# Side-chain swaps in a minibinder against a Corynebacterium HMA domain-containing protein

A helical tyrosine stands out in the binding site on this HMA domain-containing protein from Corynebacterium, offering both a broad aromatic face and a hydroxyl for hydrogen bonding. An 86-residue minibinder approaches it mainly through helix 4. All structures and binding effects described here are computed, and none has been measured.

Target sequence, possibly a single domain of the protein: MTKNYRFEGPTDTNSVDTLQAEVSQVLGTQGVDINAETKVMRVTGEGFTDEQIEYAVEYAGFSLIDA

Starting binder sequence: SNAANMSDSELKEFVREILSKGSEIMAAGGEDEALFKLADEYYDDLVEALKGNPKFGVDGDELDAAKDDKKRTWLMYRAAMIVVNQ

The tyrosine is target Tyr59. Target Gln52, Tyr55 and Ala56 lie along the same helix, while target Glu22 and Glu51 supply negative charge. Target Gln25 and the loops around target Leu27 and Gly47 complete the site. Each step alters the running best, and residues belong to the binder unless assigned to the target.

## Step 1: p.Trp74Phe

After p.Trp74Phe, the predicted affinity for the target is higher. On helix 4, Trp74 lies against target Gln52, Tyr55, Ala56 and Tyr59 and donates a hydrogen bond to that glutamine's backbone. Phenylalanine gives up the glutamine but keeps the rest. Leu75 now reaches target Tyr59, and Asp32 comes near the like-charged target Glu51. The smaller ring probably fits well enough to outweigh the lost bond, and it is carried forward.

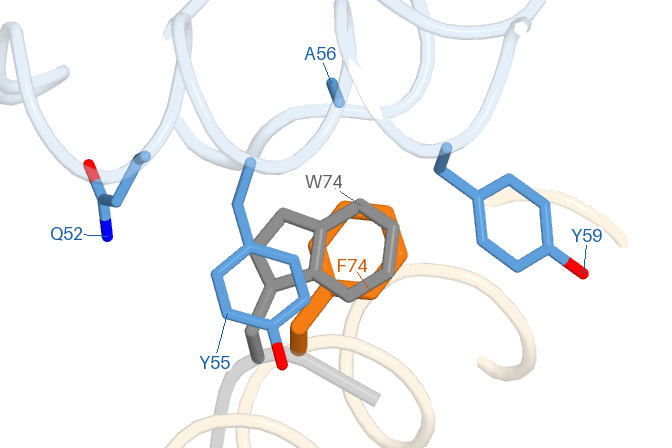
The p.Trp74Phe swap beside target Gln52, Tyr55, Ala56 and Tyr59, with the old side chain gray, the new one orange and target residues blue. Throughout, dashed lines are the polar contacts of just the one model drawn; the text goes by what most predictions agree on, which may be fewer bonds.

## Step 2: p.Ile25Ala and p.Met26Gln

Given p.Ile25Ala and p.Met26Gln, the variant is expected to surpass the running best in binding the target. Both lie on helix 1, where position 25 has no lasting target contact before or after. Met26 only grazes the site, whereas Gln26 settles against target Leu27 and Gly47 and hydrogen-bonds to their backbones. An amide suits exposed loop backbone, although its effect cannot be separated from that of Ala25. Both swaps are kept.

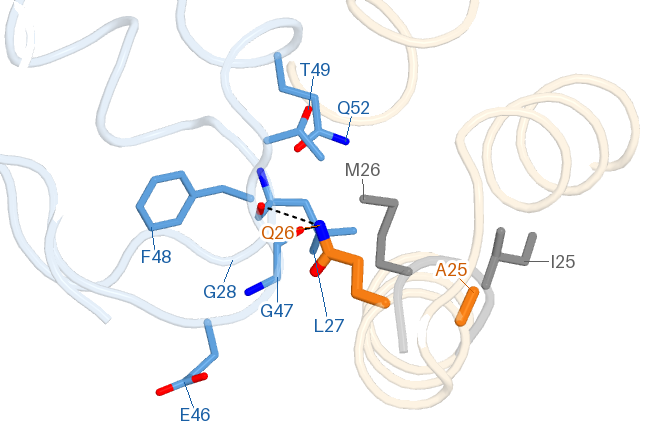
The p.Ile25Ala and p.Met26Gln swaps, with target Leu27, Gly47, Thr49 and Gln52.

## Step 3: p.Leu75Phe

As a result of p.Leu75Phe, some predicted affinity is lost. Either side chain at this helix 4 position touches target Tyr59, but Gln26 loses its bond to target Leu27, and Lys71 leaves target Tyr55. The bulkier ring may disturb how the binder sits, and Leu75 stays.

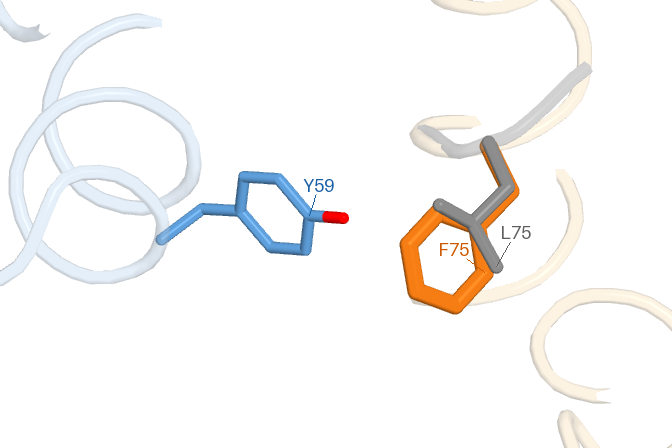
The p.Leu75Phe swap beside target Tyr59.

## Step 4: p.Ile82Tyr

The p.Ile82Tyr swap makes modelled binding weaker. Ile82, late in helix 4, rests against target Gln25, which tyrosine scarcely reaches. Lys71 again parts from target Tyr55. A compact aliphatic group seems to fit here better than a long ring, and Ile82 is retained.

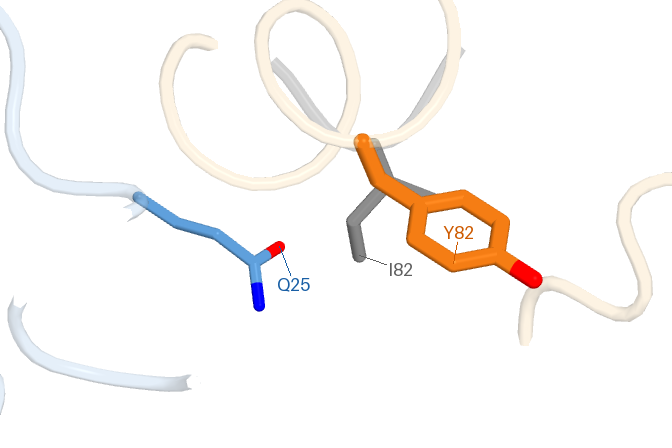
The p.Ile82Tyr swap beside target Gln25.

## Step 5: p.Leu19Arg

The p.Leu19Arg variant shows greatly reduced predicted binding. Leu19 on helix 1 brushes target Leu27, while arginine finds no stable partner. The salt bridge from Lys70 to target Glu51 disappears, as does the contact of Ile82 with target Gln25. A long, charged side chain near a hydrophobic spot plausibly unsettles the wider interface. The swap is discarded.

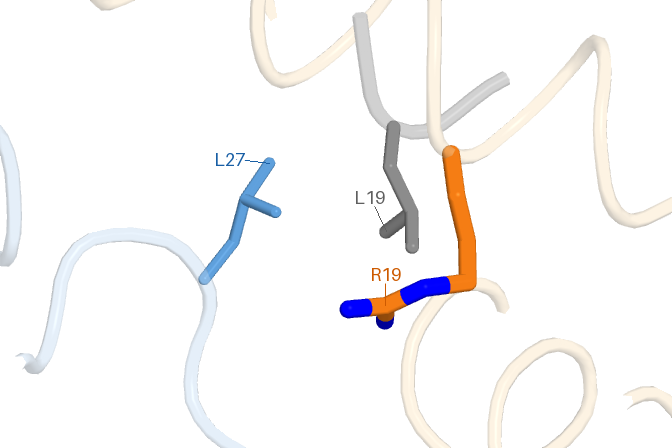
The p.Leu19Arg swap with target Leu27.

## Step 6: p.Thr73Ile

After p.Thr73Ile, the computed affinity is higher. Neither residue at this helix 4 position holds a contact with the target. Arg78 gains a hydrogen bond to target Tyr59, but Gln26 loses its hold on target Leu27 and its bond to target Gly47. These mixed changes do not explain the gain, which might arise from packing within the binder. Ile73 joins the running best.

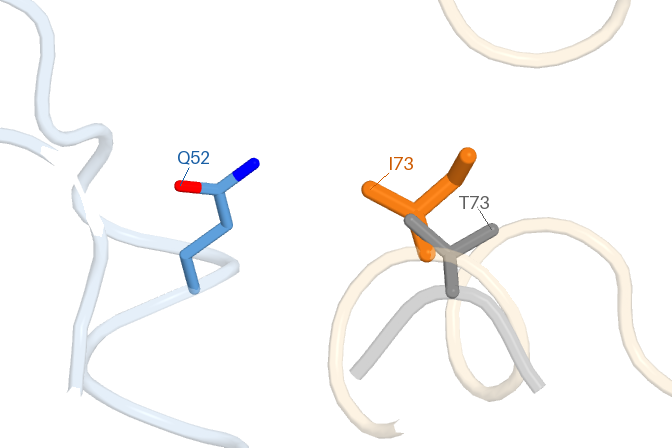
The p.Thr73Ile swap with target Gln52.

## Step 7: p.Tyr77Leu

Given p.Tyr77Leu, the variant is expected to bind more strongly than the running best. Tyr77 on helix 4 leans on target Leu27, whereas leucine only skims target Leu27 and Gln52. In exchange, Leu19 closes against target Leu27, and Gln26 regains its bond to the backbone of target Gly47. Removing the ring may let helix 1 approach these loops. Leu77 is carried forward.

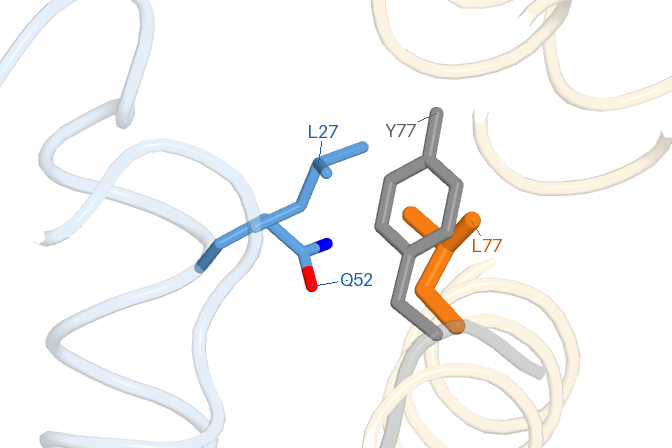
The p.Tyr77Leu swap with target Leu27 and Gln52.

## Step 8: p.Asn85His

As a result of p.Asn85His, predicted affinity is neither appreciably gained nor lost. Asn85, at the end of helix 4, hydrogen-bonds to target Gln25 in the starting design but by now hardly meets it. Histidine makes no persistent contact, so there is apparently little at stake. The running best keeps Asn85.

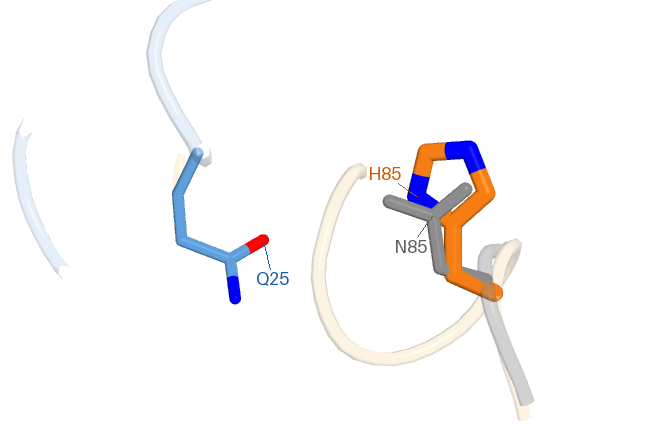
The p.Asn85His swap with target Gln25.

## Step 9: p.Phe74Tyr

The p.Phe74Tyr swap makes modelled binding essentially no different. Both rings nestle among target Gln52, Tyr55, Ala56 and Tyr59, and the added hydroxyl forms no hydrogen bond to the target. The shared six-membered ring appears to be what matters. Phe74 remains.

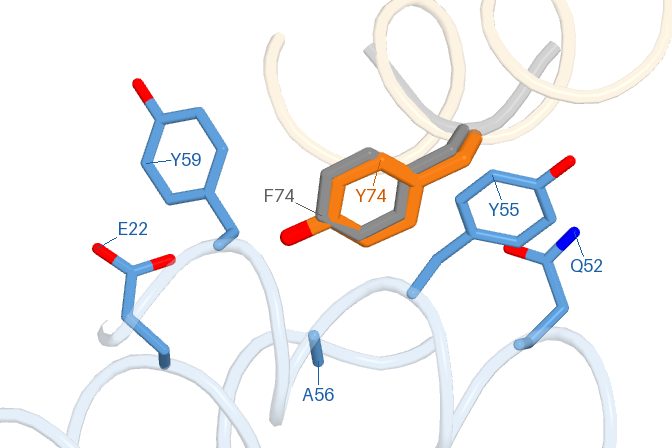
The p.Phe74Tyr swap with target Glu22, Gln52, Tyr55, Ala56 and Tyr59.

## Step 10: p.Ala39Lys and p.Met81Asn

The variant with p.Ala39Lys and p.Met81Asn shows sharply reduced predicted binding. Position 39 on helix 2 engages the target in neither form. Met81 on helix 4 spans target Gln25 and Leu27, but the shorter, polar asparagine only brushes the glutamine. Leu19 also loses target Leu27, and new hydrogen bonds from Gln26 to target Leu27 and from Asp68 to target Tyr55 do not compensate. Lost hydrophobic contact is a likely cause, though neither swap is tested alone. Both are dropped.

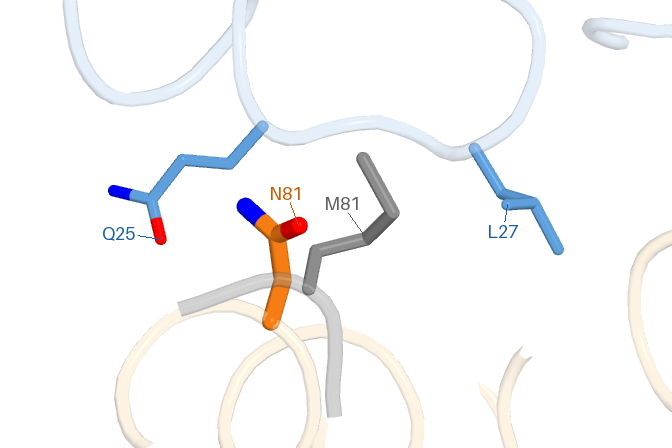
The p.Met81Asn swap with target Gln25 and Leu27.

## Step 11: p.Gln26Pro and p.Lys71Tyr

After p.Gln26Pro and p.Lys71Tyr, the predicted affinity is far lower. Gln26 bonds to the backbone of target Gly47 and touches target Thr49, and proline does neither. On helix 4, Tyr71 meets target Tyr55 as the lysine does, but the binder as a whole shifts. Proline lacks a backbone amide hydrogen and may distort helix 1, although the tyrosine could also contribute. Neither swap is kept.

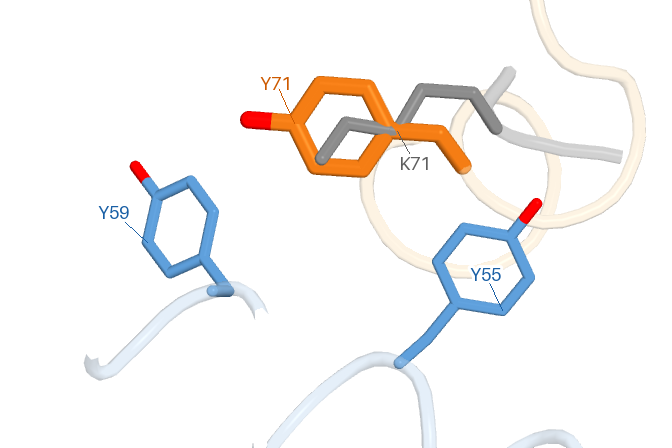
The p.Lys71Tyr swap with target Tyr55 and Tyr59.

## Step 12: p.Lys70Arg and p.Met81Arg

Given p.Lys70Arg and p.Met81Arg, the variant is expected to fall far short of the running best in binding. Arg70 on helix 4 preserves the salt bridge to target Glu51 and the contact with target Tyr55. Arg81 gains hydrogen bonds to the backbone of target Ser24, Gln25 and Val26, and Gln26 gains one to target Leu27. However, the methionine's contact with that leucine is gone. Polar bonds may be a poor substitute for it, though the paired swaps leave the cause uncertain. The running best is unchanged.

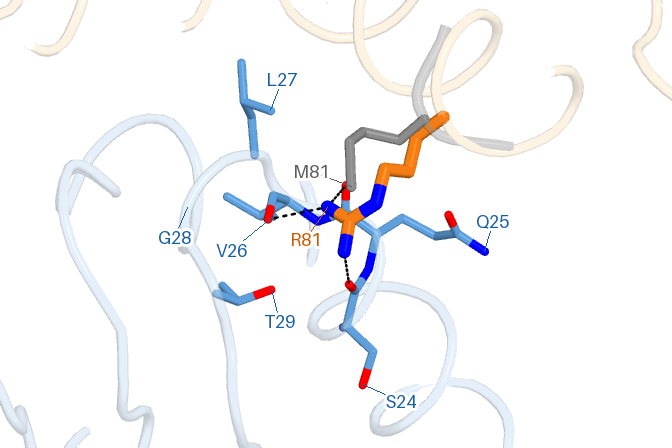
The p.Met81Arg swap with the target stretch from Ser24 to Thr29.

## Step 13: p.Gln26Thr and p.Met81Thr

As a result of p.Gln26Thr and p.Met81Thr, some computed affinity is lost. Thr26 only grazes target Gly47, without the glutamine's hydrogen bond. Thr81 bonds to the backbone of target Gln25, but neither it nor Leu19 holds target Leu27. Threonine is short and a modest helix former, which could hurt at either position. Both swaps are set aside.

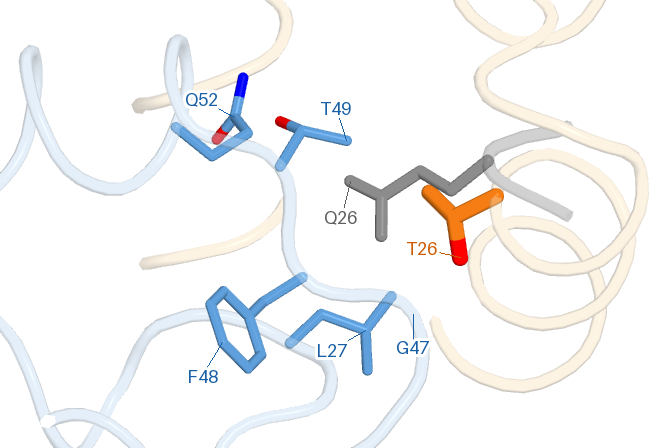
The p.Gln26Thr swap with target Leu27, Gly47, Phe48, Thr49 and Gln52.

## Step 14: p.Leu19Val and p.Lys70Met

Together, p.Leu19Val and p.Lys70Met make predicted binding weaker. The shorter valine hardly reaches target Leu27. Uncharged Met70 still lies against target Tyr55 but cannot form the salt bridge to target Glu51. Either loss could account for the decline, which comes despite a new hydrogen bond from the Ile82 backbone to target Gln25. Leu19 and Lys70 stay.

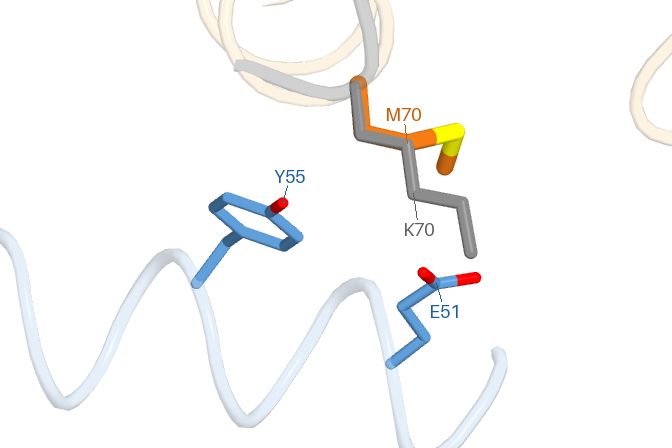
The p.Lys70Met swap with target Glu51 and Tyr55.

## Step 15: p.Ile82Glu

The p.Ile82Glu variant shows reduced modelled binding. Glutamate makes only glancing contact with target Gln25, the isoleucine's partner. Met81 also loses that glutamine, and Leu19 loses target Leu27. Like the tyrosine result, this suggests that position 82 needs a compact nonpolar side chain, and Ile82 remains.

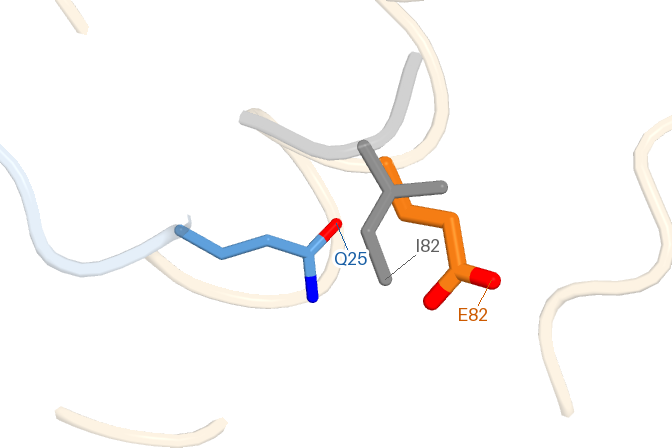
The p.Ile82Glu swap with target Gln25.

## Step 16: p.Lys71Ile

After p.Lys71Ile, the predicted affinity is about the same. Lys71 lies along target Tyr55, whereas isoleucine only skims it. Neither that contact nor the positive charge appears essential. The swap is not adopted.

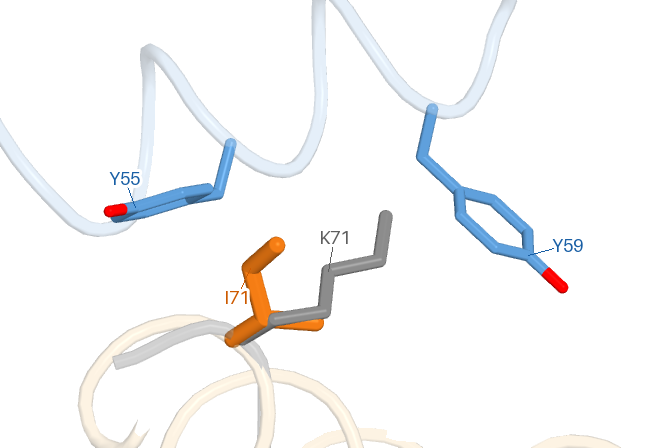
The p.Lys71Ile swap with target Tyr55 and Tyr59.

## Step 17: p.Lys71Met and p.Arg78Asn

Given p.Lys71Met and p.Arg78Asn, the variant is expected to bind far more weakly than the running best. It cannot be placed reliably on the target, so its contacts are unknown. Beforehand, Lys71 touches target Tyr55, while Arg78 on helix 4 forms a salt bridge with target Glu22 and lies against target Tyr59. Asparagine lacks arginine's charge and reach. Since position 71 tolerates isoleucine, losing Arg78 is the likelier cause, though this is not isolated. Both swaps are discarded.

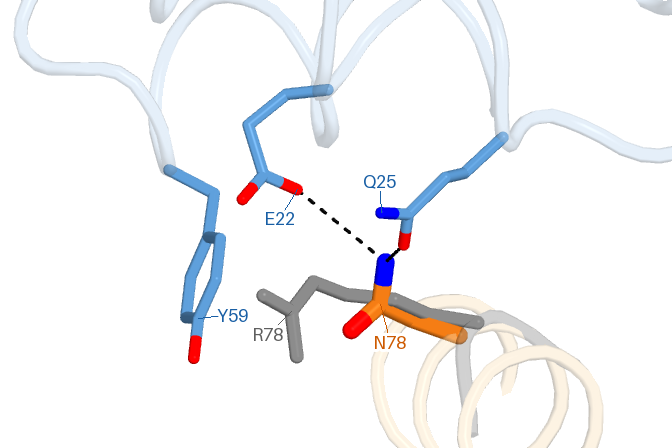
The p.Arg78Asn swap with target Glu22, Gln25 and Tyr59.

## Step 18: p.Glu62Phe

As a result of p.Glu62Phe, predicted affinity falls. Glu62 reaches from helix 3 to touch target Tyr59 and hydrogen-bond with it. Phenylalanine cannot accept that bond and makes little contact with the ring. This side of the tyrosine seems to prefer a polar partner, and Glu62 is retained.

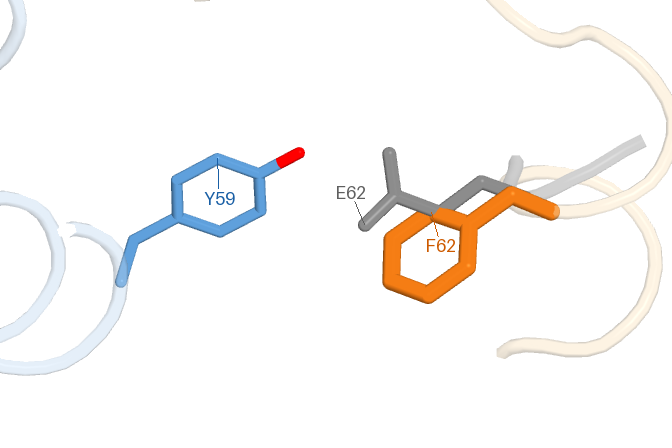
The p.Glu62Phe swap with target Tyr59.

## The combined swaps and what the target wants

The best design overall is the one reached in step 7, carrying p.Ile25Ala, p.Met26Gln, p.Thr73Ile, p.Trp74Phe and p.Tyr77Leu. It is predicted to bind far better than the starting design, and its interface is modelled with confidence.

Final binder sequence: SNAANMSDSELKEFVREILSKGSEAQAAGGEDEALFKLADEYYDDLVEALKGNPKFGVDGDELDAAKDDKKRIFLMLRAAMIVVNQ

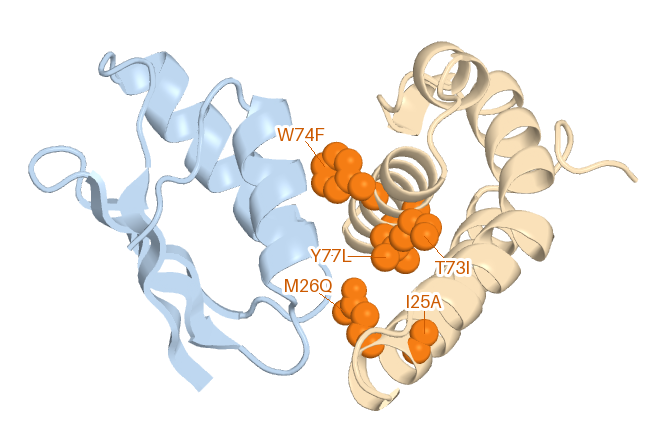
The whole final complex, with the target pale blue, the binder pale orange and side chains that differ from the start as orange spheres.

The predictions favor an interface centered on helix 4, with phenylalanine or tyrosine at position 74 against target Gln52, Tyr55, Ala56 and Tyr59. Around it, they favor a hydrogen-bond acceptor at position 62 for target Tyr59 and long cationic side chains at positions 70 and 78 for target Glu51 and Glu22, respectively. Near target Gln25 and Leu27 they favor nonpolar Leu19, Met81 and Ile82, while Gln26 supplies an amide for the backbone of target Gly47. The evidence for positions 26, 70, 78 and 81 comes only from paired swaps.

Ile73 and Leu77 improve predicted binding with little direct contact, and positions 71 and 85 each tolerate a replacement. The predictions disfavor large rings at positions 75, 77 and 82, charged or polar replacements at 19, 81 and 82, and proline at 26. Variants that add hydrogen bonds while giving up hydrophobic contact from position 81 to target Leu27 consistently fare worse, so the predictions favor keeping that leucine covered.